The target is a MOSC domain-containing protein from Campylobacterales.

Target sequence: MKVNKMTKVGIIHALFYSSADGRSAADEMLLDTKGIVKDKHYNQNIQRSVLLTSMHSYVLAEKYDIELPHGVLGENILMDYNPYHLPGGSRLQIGDAVLEISQHCTLCKGLSQVDAKLPKLLKNDRGIFAKVTEPGKIRTGDDVYLLD

Starting minibinder sequence: GEEEFEKAAQRKLRRFEREEDRIVRVAKRMSPSRRRRFIRRYIKSFALAFEEFMERRIEGLSGEERKRRLAAIKRVARRLKRRLSEALEEALSQ

Here is the predicted structure of the unmutated complex.
């Protein structure tokens, strides 16, 4: 066993592919070390292969009367765990795949087009990028583990 | 009063209806234990959004009035969670 401790921290709420025409929901995805197979960002910037977003971001928006359809924040993986405090290099097992946290998502252009208040409101609460270090299939409802 | 919170809960239920087909589809593919866990956590997240929205609307209150309103919000949130659970159970049985 290559991992000493796994803590179950959440579940996958929803999955989304990015395309030139927008976003599409998926029930499952295949991940490899180049990213999400079939996603438009596949094999582009490895450190930014997967955007992880927490339900926390949607709750925060709704608290301020901004109702957002899931997926609109640009996420590939929506989960109920909030990973935004995790330092870079932290590892998550999500379904069969292992991901490594790289950096916060700070791009604001798409958010302002959704609602002008979002860039400020979600400055630190939009999402966090990860790379894929171990390939695997992931499905909505799969557990999310924080690895030691 | 509580009627105000109940109206807000009804709006959340209508929003849920837009996602219900997807949630049911994915849940049907899960083992019974994973399905129960997924549904429980989904409903929890949905109810949390309602609570945060309503708590913001009473943030200017204090003392016993605030306590009374918080209790009412929690009662409505429990009913919302129950309604969501029942809707999903019914849909999954079909």
């Amino acid at each position: 066993m290559k991992v000493n401790k796994m803590t179950k921290v959440g579940i996958i709420h929803a999955l989304f592919y990015s395309s030139a025409d927008g976003r599409s929901a998926a029930d499952e995805m295949l991940l490899d070390t180049k990213g999400i197979v079939k996603d438009k960002h596949y094999n582009q910037n490895i450190q930014r292969s997967v955007l992880l977003t927490s339900m926390h971001s949607y709750v925060l928006a709704e608290k301020y009367d901004i109702e957002l359809p899931h997926g609109v924040l640009g996420e590939n993986i929506l989960m109920d765990y909030n990973p935004y405090h995790l330092p870079g290099g932290s590892r998550l097992q999500i379904g069969d795949a292992v991901l490594e946290i790289s950096q916060h998502c700070t791009l604001c252009k798409g958010l302002s087009q959704v609602d002008a208040k979002l860039p400020k409101l979600l400055k630190n609460d939009r999402g966090i990028f990860a790379k894929v270090t171990e390939p695997g299939k992931i499905r909505t409802g799969d557990d999310v583990y924080l690895l030691d | 009063g509580e009627e105000e919170f109940e109206k807000a809960a009804q709006r959340k239920l209508r929003r849920f209806e837009r996602e219900e087909d997807r949630i049911v589809r994915v849940a049907k593919r899960m083992s019974p234990s994973r399905r129960r866990r997924f549904i429980r956590r989904y409903i929890k997240s949905f109810a949390l959004a309602f609570e945060e929205f309503m708590e913001r609307r009473i943030e200017g209150l204090s003392g016993e009035e605030r306590k009374r309103r918080l209790a009412a919000i929690k009662r409505v949130a429990r009913r919302l969670k129950r309604r969501l659970s029942e809707a999903l159970e019914e849909a999954l049985s079909q």

All structures and outcomes described here were predicted by computation, and none was measured in an experiment.

## Candidate 1: L48M/E52I

In the binder's second helix, L48 grazed the target's V59, while E52 lay against V59 and formed a salt bridge with K63. The candidate underperformed the baseline, still the starting design, by a wide margin in silico. I52 kept the packing but could not pair with K63, and M48 found no stable partner. The lost charge pair may have mattered, though the methionine could also have been responsible.

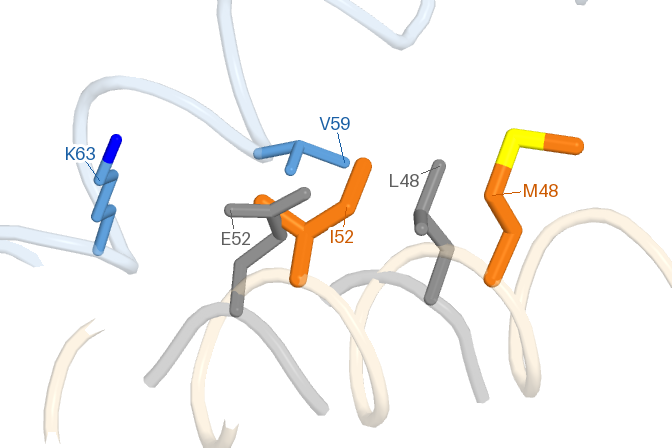
E52I and L48M near the target's V59 and K63, with old side chains in gray, new ones in orange and target residues in blue. In every panel, a dashed line is a polar contact in that particular model; the text goes by what most predictions agree on, which may be fewer bonds.

## Candidate 2: K12R/R37K

K12, in the first helix, packed and paired with the target's E62. R37, in the second, paired with the target's D143 but sat near the like-charged K8. Despite preserving both charges, these swaps underperformed badly in silico. Both salt bridges survived, R12 lost the packing on E62, and K37 added contact with the target's I11. Such small changes do not explain the drop.

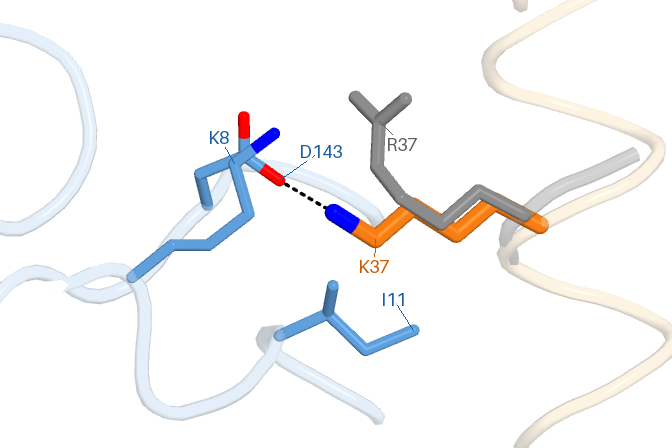
R37K beside the target's K8, I11 and D143.

## Candidate 3: R25Y/M30Q

The first helix's R25 formed a salt bridge with the target's D27, and the binder's loop residue M30 brushed T140 and G141. In silico, the pair fell far below the baseline. No reliable complex was predicted, so neither the lost charge nor the more polar loop residue could be singled out.

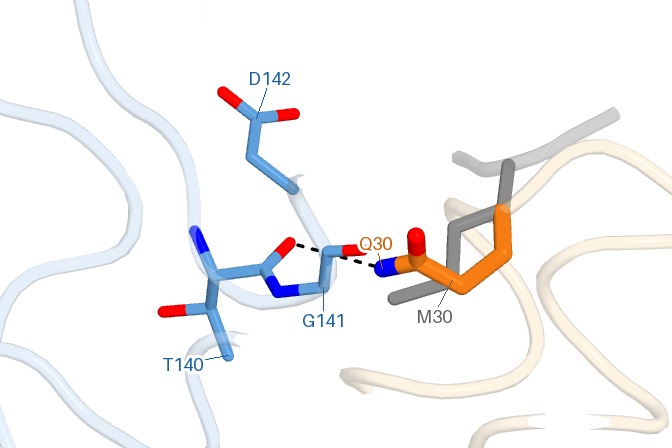
M30Q by the target's T140, G141 and D142.

## Candidate 4: R15K/R41Y

R15 linked the first helix to the target's E62, E67 and L68 backbone. On the second helix, R41 rested on the target's I11 and paired with D80. This candidate underperformed severely in silico, and its placement on the target was uncertain. Lysine may have been unable to reproduce arginine's spread of hydrogen bonds, or tyrosine may have fitted poorly beside D80.

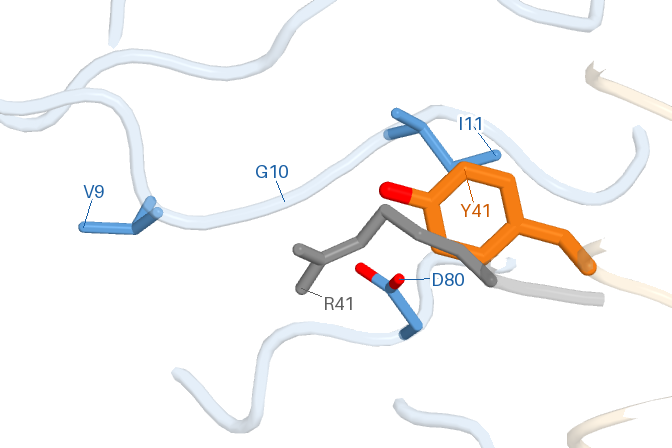
R41Y with the target's V9, G10, I11 and D80.

## Candidate 5: F38W/A49P

Both mutations lay in the second helix, where F38 covered the target's I11, T140 and G141, and A49 lightly touched V59 and E62. The result was a large underperformance in silico. W38 no longer reached T140, P49 packed on V59, and packing on the target's D27, M55 and E67 disappeared elsewhere. A helix distorted by proline is a plausible cause, as is the bulkier ring.

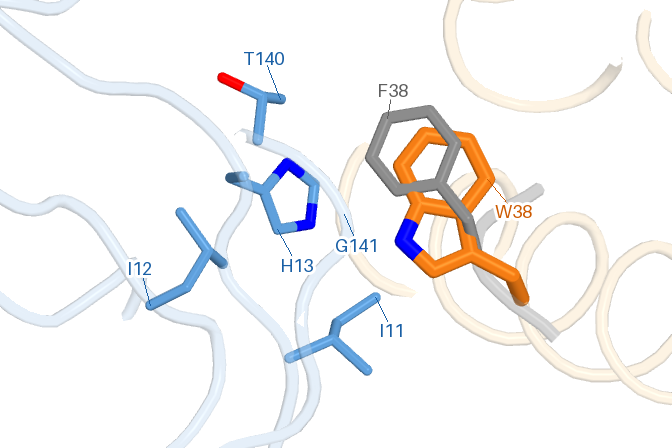
F38W among the target's I11, I12, H13, T140 and G141.

## Candidate 6: R34K/R56Y

Early in the second helix, R34 engaged the target's G141 backbone, D142 and D143. Farther along, R56 lay across the target's K63 and Y64. The baseline outperformed this candidate in silico. K34 retained only the D142 salt bridge and Y56 only the K63 contact, so thinner contact at either site may have been the cost.

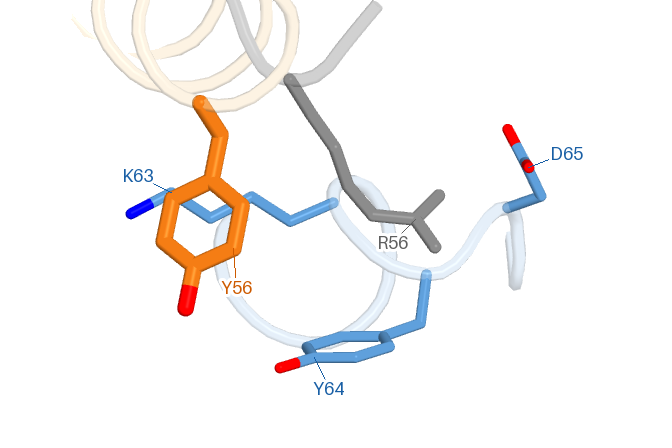
R56Y near the target's K63, Y64 and D65.

## Candidate 7: V26F/Y42L

V26, on the first helix, sat against the target's D27 and T140, and Y42, on the second, against H13. The combination underperformed heavily in silico. L42 still met H13 and F26 additionally reached the target's A26, but the binder's R25 lost its salt bridge to D27. The large ring may have crowded this edge, although the smaller leucine was not tested separately.

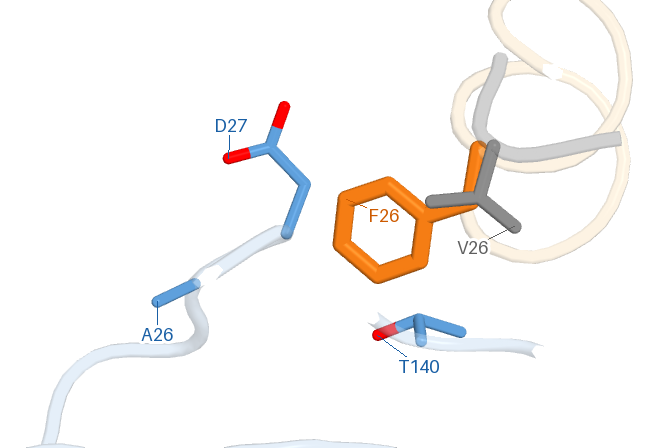
F26 from the V26F mutation, with the target's A26, D27 and T140.

## Candidate 8: R22Q/A49S

R22 reached from the first helix to hydrogen-bond with the target's H13 backbone, while A49 skimmed V59 and E62. Here the baseline outperformed the candidate by a long way in silico. Q22 only grazed the target's A25, perhaps being too short to reach H13. S49 gained a hydrogen bond to E62, but the binder's E52 lost its pairing with K63, and packing on D27 and M55 fell away.

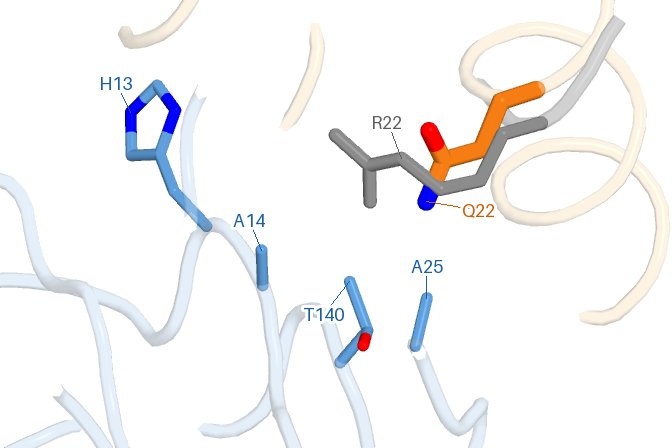
R22Q near the target's H13, A14, A25 and T140.

## Candidate 9: V26A/F38R

The binder's V26 and F38 shared the target's T140, with V26 also touching D27 and F38 touching I11 and G141. The candidate greatly underperformed in silico and yielded no trustworthy docked structure. Placing a charge where an aromatic ring had covered I11 was a likely liability, though trimming the valine could have contributed.

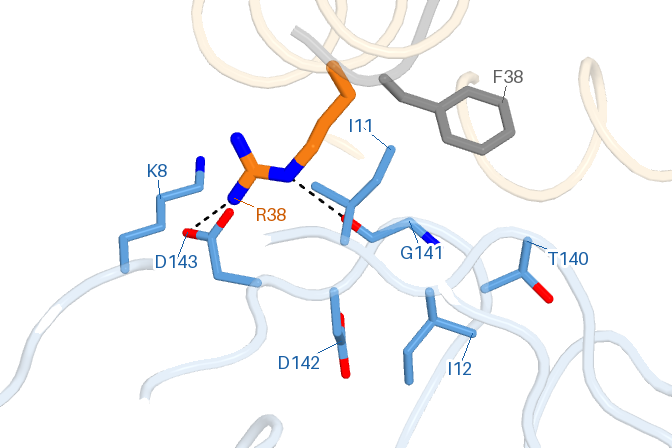
F38R amid the target's K8, I11, I12 and T140 through D143.

## Candidate 10: R41S/R56H

Two arginines in the second helix were replaced: R41, which met the target's I11 and D80, and R56, which met K63 and Y64. This candidate outperformed the baseline in silico and took its place. S41 hydrogen-bonded to the target's H13 and D80, while H56 preserved the old packing. The binder's F38 shifted from I11 toward H13, and its R11 gained a salt bridge with D65. A small hydroxyl side chain may suit the H13 and D80 site better than arginine or tyrosine, but the gain belonged to the pair.

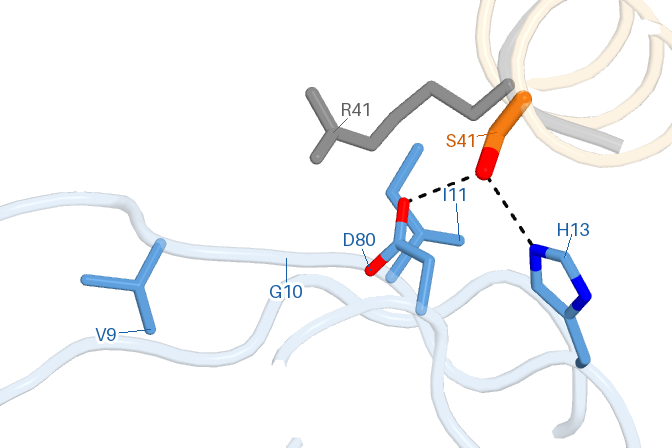
R41S with the target's V9, G10, I11, H13 and D80.

## Candidate 11: R15N/R18F

In the new baseline, the first helix's R15 contacted the target's E62, E67, L68 backbone and H70, and R18 paired with E67. Replacing both arginines led to underperformance in silico. N15 held only E67, F18 made no lasting contact, and the binder's Y42 lost a hydrogen bond to H70. Removing two positive charges probably left this acidic patch poorly matched.

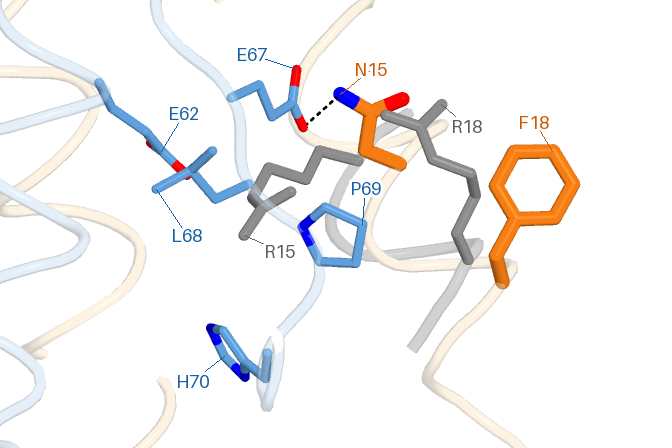
R15N and R18F facing the target's E62, E67, L68, P69 and H70.

## Candidate 12: V26A/F53R

V26 still touched the target's D27 and T140, and F53, on the second helix, lay against K63 and D65. The candidate outperformed in silico, and both mutations joined R41S/R56H in the baseline. R53 formed salt bridges with the target's E62, D65 and E67 and hydrogen-bonded to the E62 backbone. The binder's R57 replaced R11 as a partner for D65, and A26 kept only T140. Arginine's fit to the acidic cluster was the likeliest benefit. Alanine's acceptance here also cast suspicion on F38R in candidate 9.

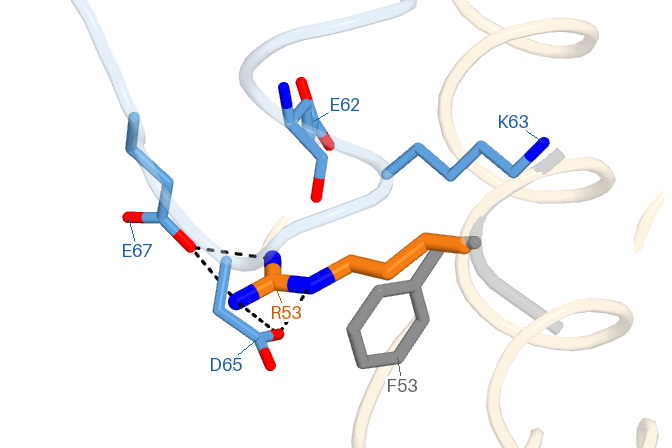
F53R among the target's E62, K63, D65 and E67.

## Candidate 13: R29E/R37E

The first helix's R29 packed and paired with the target's D27, while R37 lay between D143 and K8. Reversing both charges left performance about level in silico, and the baseline was kept. E29 had no persistent contact. E37 paired with K8 but now faced the like-charged D143, and the binder's R34 lost its bridge to D142. Gains and losses may have cancelled.

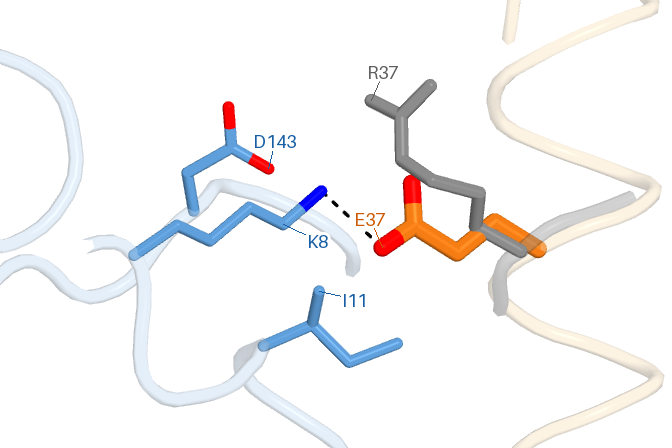
R37E between the target's K8 and D143, with I11 nearby.

## Candidate 14: R14E/R29A

Of these first-helix residues, R14 had no regular target partner and R29 paired with the target's D27. In silico, the candidate roughly matched the baseline, which stayed unchanged. Neither new residue held a contact. Together with the previous candidate, this suggested that the R29 salt bridge was dispensable.

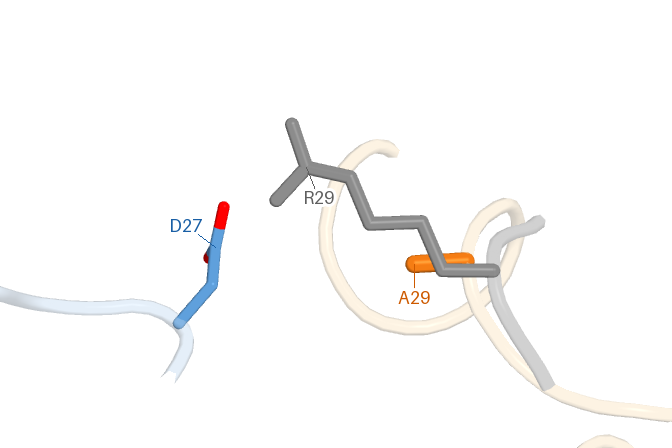
R29A opposite the target's D27.

## Candidate 15: L48G/R53Y

L48 made glancing contact with the target's V59, and R53 engaged E62, K63, D65 and E67. A steep underperformance followed in silico. Y53 packed on E62 and K63 and hydrogen-bonded to D65, but the salt bridges were gone, and G48 made no consistent contact. The result fitted a preference for positive charge at position 53, although glycine could also have destabilized the helix.

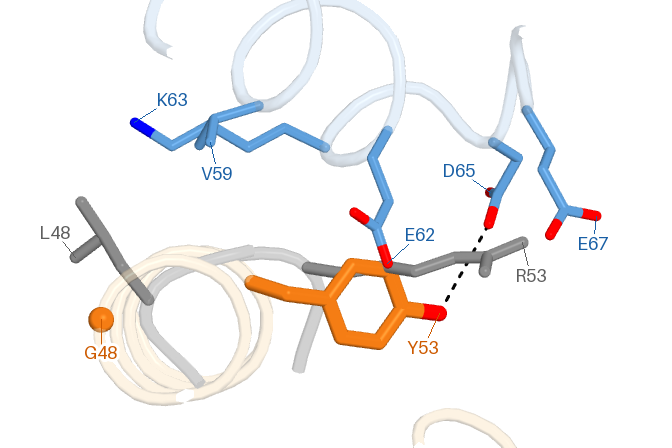
R53Y and L48G near the target's V59, E62, K63, D65 and E67.

## Candidate 16: R34N/H56R

R34 now lay on the target's G141 and paired with D142, while H56 rested on K63 and Y64. The candidate performed on a par with the baseline in silico and was not adopted. N34 hydrogen-bonded to the G141 backbone. R56 kept the packing and added a K63 backbone hydrogen bond and a D65 salt bridge, while the binder's R57 lost its own bridge to D65. The contacts seem to have been redistributed without net benefit.

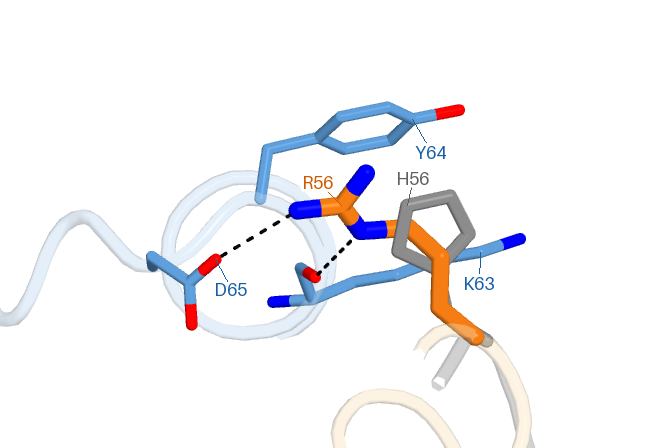
H56R against the target's K63, Y64 and D65.

## Candidate 17: R37E/S45I

On the second helix, R37 paired with the target's D143 close to K8, and S45 touched M55. Together the mutations outperformed the baseline in silico and were retained. E37 paired with K8 and packed on I11, though it remained near D143. I45 offered M55 a larger nonpolar surface, while the binder's R34 lost D142 and Y42 left H13. Since R37E had brought no gain alongside R29E, isoleucine was the likelier contributor, but it was never tested alone.

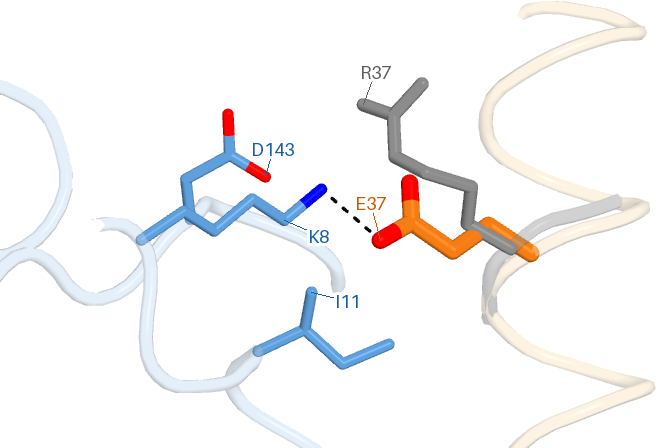
R37E beside the target's K8, I11 and D143.

## What the predictions favor

Candidate 17 was the best design overall, carrying V26A/R37E/R41S/S45I/F53R/R56H. It far outperformed the starting design in silico, with a confidently predicted interface.

Final sequence: GEEEFEKAAQRKLRRFEREEDRIVRAAKRMSPSRRREFIRSYIKIFALAFEERMEHRIEGLSGEERKRRLAAIKRVARRLKRRLSEALEEALSQ

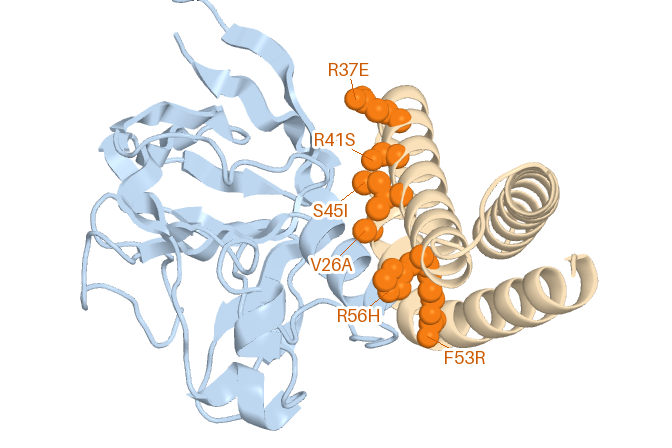
The final complex, with the target in pale blue, the binder in pale orange and side chains that differ from the start as orange spheres.

Because every candidate changed two residues, preferences at single positions remain inferences. The predictions favor positive charge facing the target's E62, D65 and E67, supplied chiefly by the binder's R15 and R53 with support from K12 and R57. Along the target's helix, they favor nonpolar contact from I45 and Y42 on M55 and from A49 on V59, with histidine or arginine at position 56 across K63 and Y64.

Toward the target's strands, the favored binder residues are phenylalanine at 38 over I11, H13 and T140, a small polar serine at 41 for H13 and D80, and a small residue at 26 beside T140. R22, L48 and E52 are best left in place, since candidates that changed them fell sharply. Positions 14 and 29 appear permissive, while 34 tolerated asparagine and 37 glutamate.

The predictions argue against proline or glycine within the second helix, bulky rings at 26 or 41, and tryptophan or arginine at 38. Above all, they disfavor removing the arginines that face the target's acidic cluster.